The target is a helix-turn-helix type 11 domain-containing protein from Planctomycetia.

Target sequence: MRYERSLAVAGRLESLLELVRAGGYSTPAIAAKLEVCDQTVYRDILFLKQRGYKIRSRKHSSGWAYELLDEPGTGTETKGAVRT

Starting binder: QQQQKKTAATKKKKKILKQLEKKKNKAKDELWKEFQKKAKGKEDKEKKKEEFYDAVDEIVDGIIEEFLPELDEVEKKEKKKKKQ

Structure prediction before any mutation:
Amino acid sequence: MRYERSLAVAGRLESLLELVRAGGYSTPAIAAKLEVCDQTVYRDILFLKQRGYKIRSRKHSSGWAYELLDEPGTGTETKGAVRT
Amino acid sequence: QQQQKKTAATKKKKKILKQLEKKKNKAKDELWKEFQKKAKGKEDKEKKKEEFYDAVDEIVDGIIEEFLPELDEVEKKEKKKKKQ
Repeated sequence: MRYERSLAVAGRLESLLELVRAGGYSTPAIAAKLEVCDQTVYRDILFLKQRGYKIRSRKHSSGWAYELLDEPGTGTETKGAVRT
Repeated sequence: QQQQKKTAATKKKKKILKQLEKKKNKAKDELWKEFQKKAKGKEDKEKKKEEFYDAVDEIVDGIIEEFLPELDEVEKKEKKKKKQ
């Protein structure tokens, strides 16, 4: 059960990252999409920032929305050692 | 009525979230005005814009971190009431 709970949280964080990567989503929009409350989204964003994700809000004509500027350098596979 | 007990906790969280949004918007507005006054040149504007977004992100994170413990306390009290 603990393992499955960890997988569920990881799945939510991946979904949140997809939305931040796409851009144009605000805290309430992410909360609605993921069916969580706003404070959960705030926590997830702060947690990801602590893990090295560069996330910030950008001002658009329709309002403020998140953007992803950089991800942590955990990708040792960037060398392409795995087959293409 | 009994629905009122649940609604009272939700009302309290909504009030705190409204205060959080108010403080966030005020800080964003003040920083935006300062940015526009400083960034009159085209080249200077792009660099000042990046600094502005970084500053907003830092200040907003600090505001969120200030309000999250209060939201947690409301949630804790709600769970304690349900169990007892």

Every structure and outcome here is a computer prediction, with no measurement behind it.

The first mutant pairs E21L with K28M and scores level with the starting design, which remains the parent, the best design so far. On the binder's first helix, position 21 only grazes the target's Y42 as either glutamate or leucine. Methionine at 28 rests against the target's W64 as lysine did, suggesting that this contact needs the carbon chain more than the charge.

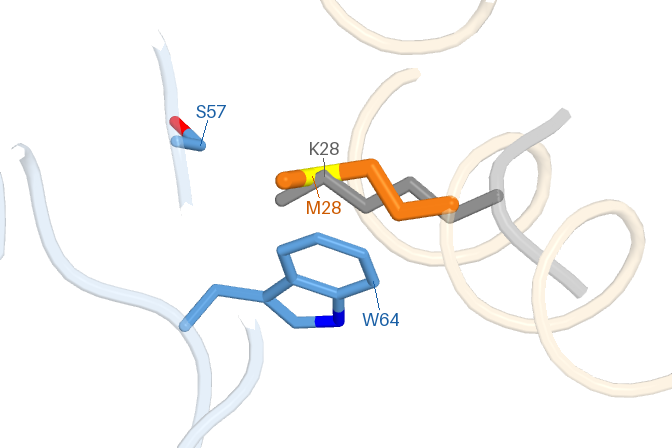
K28M beside the target's S57 and W64, with the old side chain in gray, the new one in orange and target residues in blue. Here and below, any dashes link polar atoms that lie close in one sampled model; a bond that most other predictions lack is treated as absent in the text.

V56F and D72Y, both on the second helix, score far below the parent. The binder's V56 sat against the target's W64, and D72 formed a salt bridge with the target's R43. The mutant cannot be placed on the target with confidence, so its contacts are unknown. Crowding by phenylalanine and loss of the charge pair are both plausible causes.

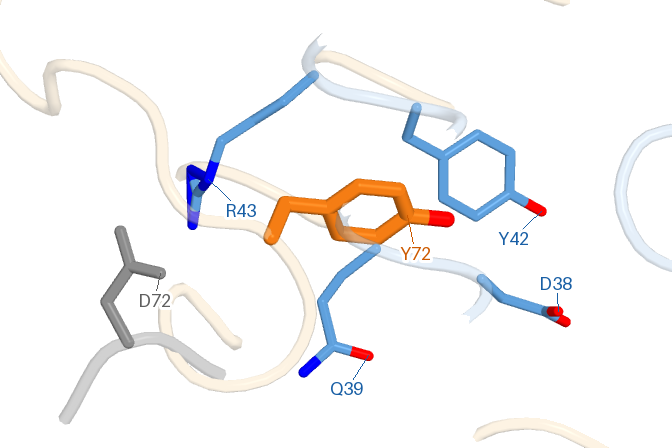
D72Y, overlaid on the earlier design's pose, near the target's D38, Q39, Y42 and R43.

Combining K28R with E50I makes no real difference. Arginine keeps the contact with the target's W64 and adds a hydrogen bond to its S57, while isoleucine at 50 gives up a salt bridge to its R56. The gain and loss may cancel, or neither may matter much.

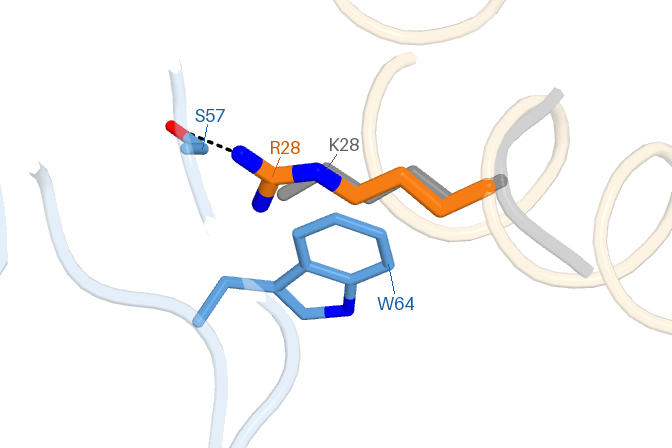
K28R with the target's S57 and W64.

F52L with D54L also scores about even with the parent. Neither leucine holds on to the target, so F52's contact with the target's W64 and D54's salt bridge to its R56 both disappear. The binder's W32 now meets W64, however, and its E75 pairs with the target's R43, which may compensate.

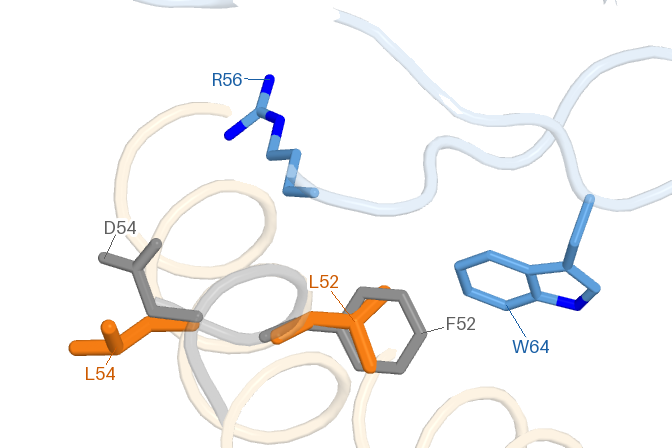
D54L and F52L with the target's R56 and W64.

The mutant carrying F52I and D61E ties with the parent. Once again the smaller residue at 52 leaves the target's W64, and the binder's W32 makes contact instead. Glutamate at 61 preserves both the salt bridge to the target's K49 and the packing against its L46, so either acid seems to serve here.

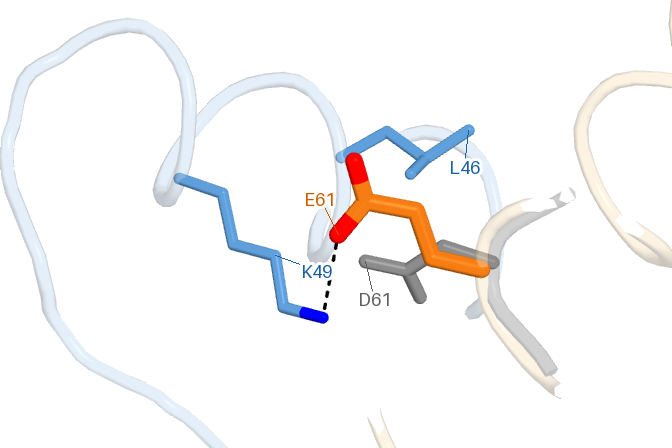
D61E with the target's L46 and K49.

K28M returns alongside I64T, and the score hardly moves. Methionine again lies against the target's W64. Threonine at binder position 64 keeps isoleucine's contact with the target's Y42 and also touches its L46, while the binder's L17 settles against the target's D38, Q39 and Y42. Threonine branches close to the backbone, like isoleucine, which may explain why it fits.

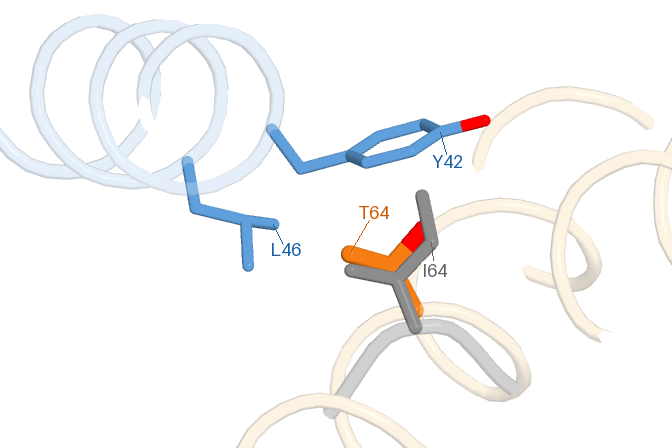
I64T with the target's Y42 and L46.

With Y53N and D54E, the score falls far below the parent's. The binder's Y53 lay against the target's R56, R58 and W64 and hydrogen-bonded to the backbone of its K59. Asparagine merely brushes R58 and W64. Since glutamate at 54 retains the salt bridge to R56, the missing tyrosine is the likelier cause.

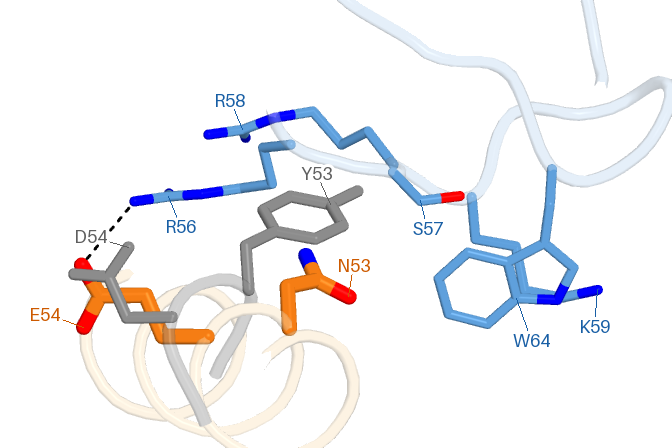
Y53N and D54E with the target's R56, S57, R58, K59 and W64.

D54Q plus I64Y scores below the parent. Glutamine cannot form the salt bridge to the target's R56, though losing that bridge was tolerated in the D54L mutant. Tyrosine at 64 still meets the target's Y42, but the binder's D61 loses the target's L46, and its L68 loses Q39 and R43. The larger ring may disturb the second helix's fit, despite new first-helix contacts with Q39.

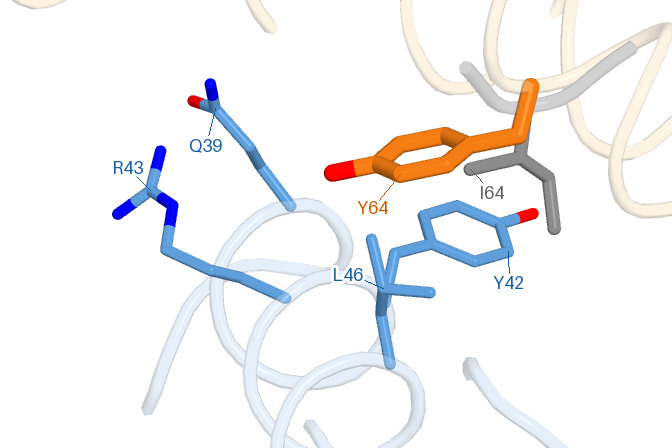
I64Y with the target's Q39, Y42, R43 and L46.

L17F and E21Y put two aromatic rings on the first helix and score on a par with the parent. Neither original residue had a firm hold on the target. Now phenylalanine leans on the target's D38 and tyrosine hydrogen-bonds to it, yet these additions bring no clear gain in predicted binding.

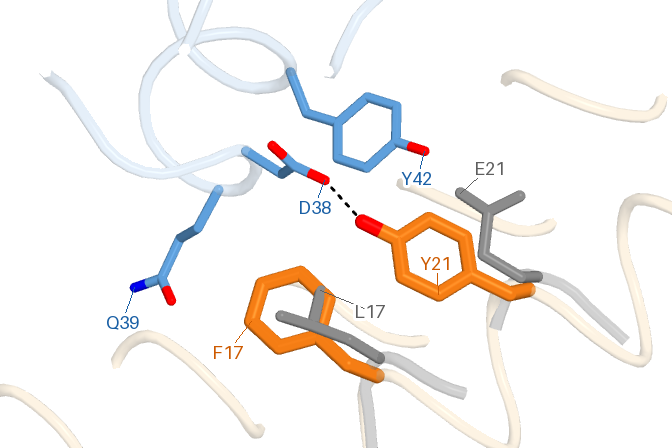
L17F and E21Y with the target's D38, Q39 and Y42.

Next come E21V and E65D, which leave the score essentially unchanged. Binder position 21 still skims the target's Y42, and position 65 still skims its L46. With little contact before or after, there is apparently little to gain or lose, and the starting design is still the parent.

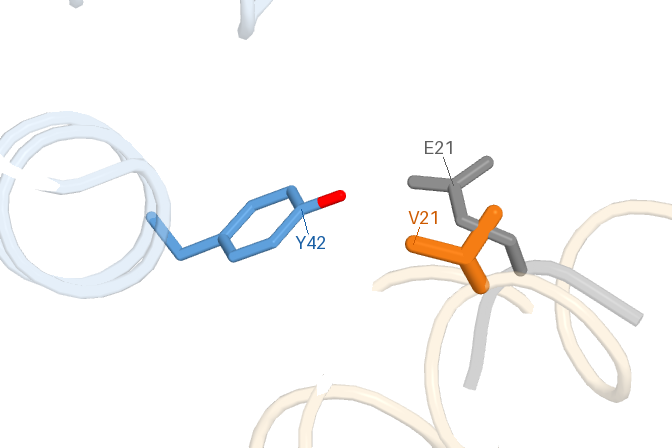
E21V with the target's Y42.

E65K together with E75D scores above the parent, and both substitutions are carried forward. Lysine at 65 packs against the target's L46, which glutamate hardly reached, probably using its long carbon chain. Aspartate at 75 remains at the fringe of the target's Q39. Elsewhere, the binder's K13 and D72 gain hydrogen bonds to Q39, and its E50 gains a salt bridge to the target's R58. Lysine makes the more visible change, but neither substitution is tested alone.

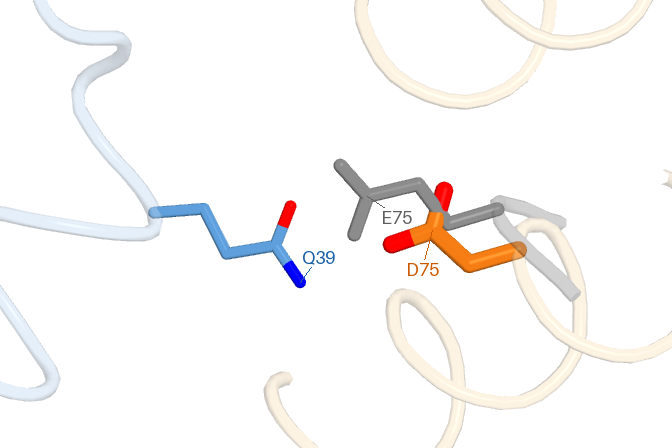
E75D with the target's Q39.

K24R and D57N score below this new parent. Arginine at 24 touches the target's Y42 but lacks lysine's hydrogen bond to it. Asparagine at 57 stays against the target's R56 and finds the backbone of its S57, but loses the salt bridge to its K49. That bridge is the stronger suspect, because the very first mutant also lost the K24 hydrogen bond at no evident cost.

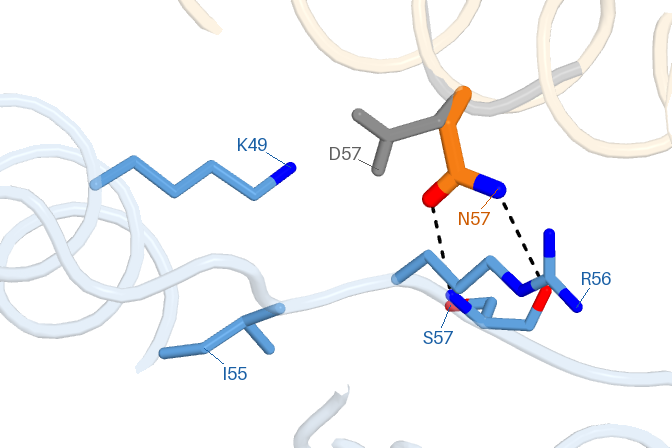
D57N with the target's K49, I55, R56 and S57.

Pairing K28M with D54W lifts the score above the parent's, making this mutant the new parent. Tryptophan trades aspartate's salt bridge to the target's R56 for broad packing against the target's K54, R56 and L69. Its large, flat ring suits both leucine and the carbon stems of basic residues. Methionine keeps the contact with the target's W64, now joined by the binder's D29 and W32. K28M appeared in two neutral mutants, so tryptophan probably contributes more, although it is never tried by itself.

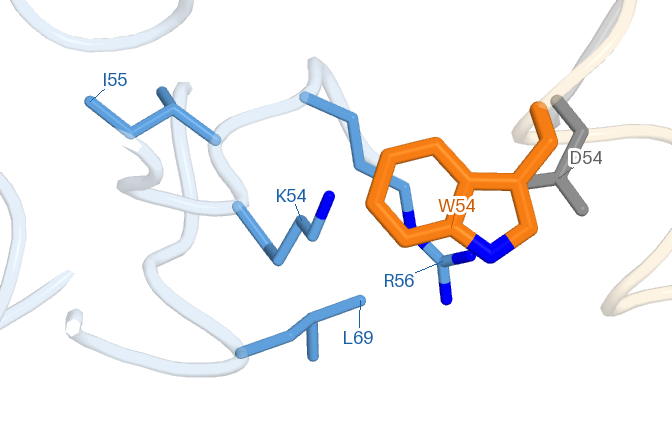
D54W with the target's K54, I55, R56 and L69.

D29E with E50K comes in below the parent. Glutamate at 29 swaps a hydrogen bond to the target's W64 for a salt bridge to its K59, and the binder's W32 slips off W64. Lysine at 50 loses the bridge to the target's R56. The E50I mutant tolerated that loss, so the trouble may be the positive charge near the target's arginines, the rearrangement around W64, or both.

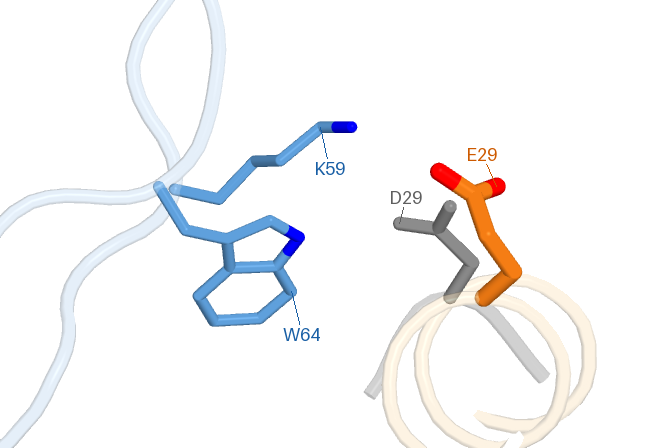
D29E with the target's K59 and W64.

The combination of L20A and L68W scores below the parent. Alanine is too short to keep L20's contact with the target's Y42. Tryptophan at 68 covers the target's Q39, Y42 and R43, where leucine made only glancing contacts, but the binder's D72 loses its hydrogen bond to Q39 and its salt bridge to R43. The added bulk seems not to repay what is lost around it.

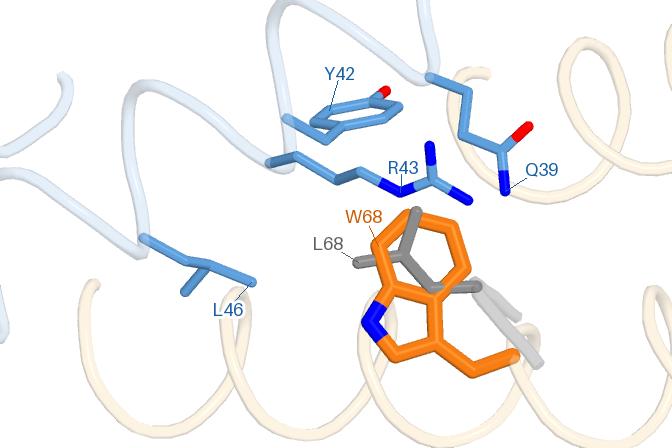
L68W with the target's Q39, Y42, R43 and L46.

Two alanine substitutions, E21A and K42A, score above the parent and are both kept. Glutamate at 21 grazed the target's P28 and Y42, and alanine grazes only Y42. Binder position 42 lies in a loop and has no lasting target contact in either form. The contacts do not explain this gain, and other mutants that removed the charge at 21 were neutral.

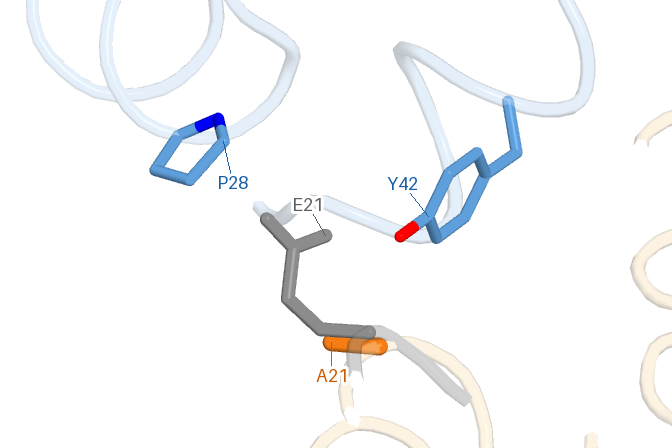
E21A with the target's P28 and Y42.

W32Y and Y53W exchange aromatic types and score far below the parent. Tyrosine at 32 keeps the contacts with the target's K59 and W64. Tryptophan at 53 still lies against the target's R56, R58 and W64, but the hydrogen bond to K59's backbone is gone, and the binder's F52 and V56 both lose W64. Together with the Y53N mutant, this suggests that the site needs tyrosine's particular size and hydroxyl, although W32Y may contribute.

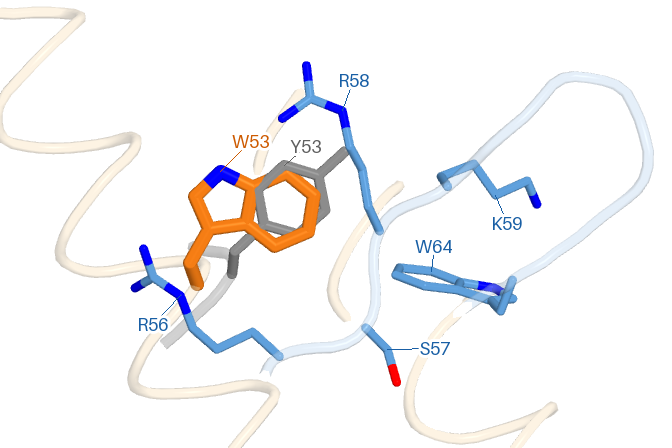
Y53W with the target's R56, S57, R58, K59 and W64.

K40P with I64V scores much the same as the parent and is not kept. Binder position 40 sits in the loop, without a stable target contact as lysine or proline. Valine at 64 touches the target's Y42 and L46 just as isoleucine does, again suggesting that a compact, branched side chain is enough.

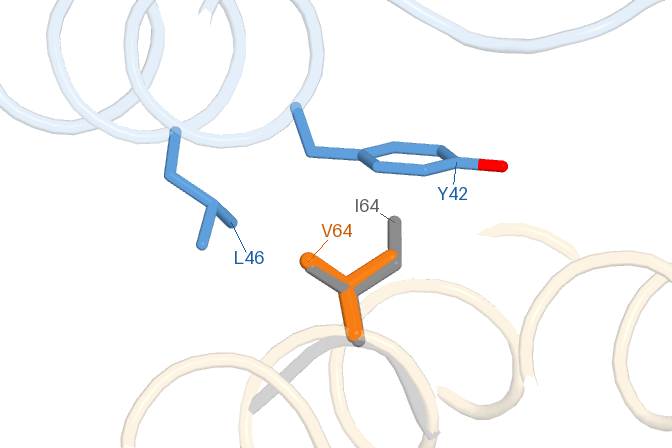
I64V with the target's Y42 and L46.

The best design overall carries E21A, K28M, K42A, D54W, E65K and E75D. It scores far above the starting binder, and its interface is predicted with confidence.

Final binder: QQQQKKTAATKKKKKILKQLAKKKNKAMDELWKEFQKKAKGAEDKEKKKEEFYWAVDEIVDGIIKEFLPELDEVDKKEKKKKKQ

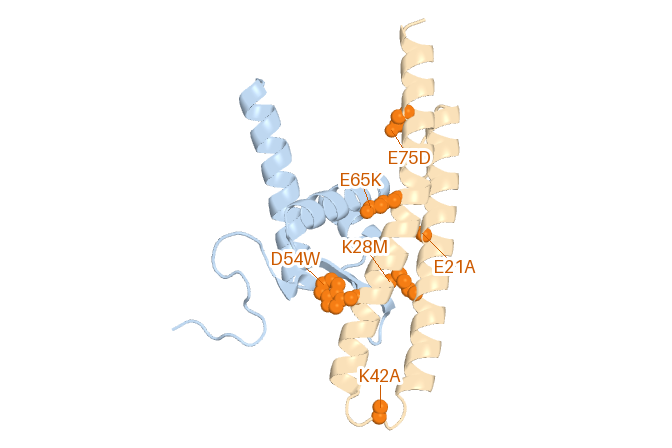
The final complex, with the target in pale blue, the binder in pale orange and side chains that differ from the start as orange spheres.

On the target's strands, the predictions favor a binder that surrounds W64 and covers R56. Binder Y53 appears central, with its ring against R56, R58 and W64 and a hydrogen bond to the K59 backbone. Both mutants replacing it score far lower. The binder's M28, W32, F52 and V56 complete the cluster around W64, with some freedom at 28 and 52. At binder position 54, a tryptophan reaching the target's R56 and L69 seems preferable to a salt bridge.

On the target's helical surface, the predictions favor acids at binder positions 57 and 61, facing the target's K49, and a compact, branched residue at 64, against its Y42 and L46. The best design also uses L17, L20 and K24 to cover Y42, a long lysine at 65 to reach L46, and K13 and L71 to meet Q39.

The changes to avoid are less certain, because every mutant carries two substitutions. The lower-scoring ones replace Y53, put large aromatics at binder positions 56, 64, 68 or 72, shorten L20, neutralize D57, or make position 50 positive beside the target's arginines. Added contacts seem to help predicted binding only when the core ones stay in place.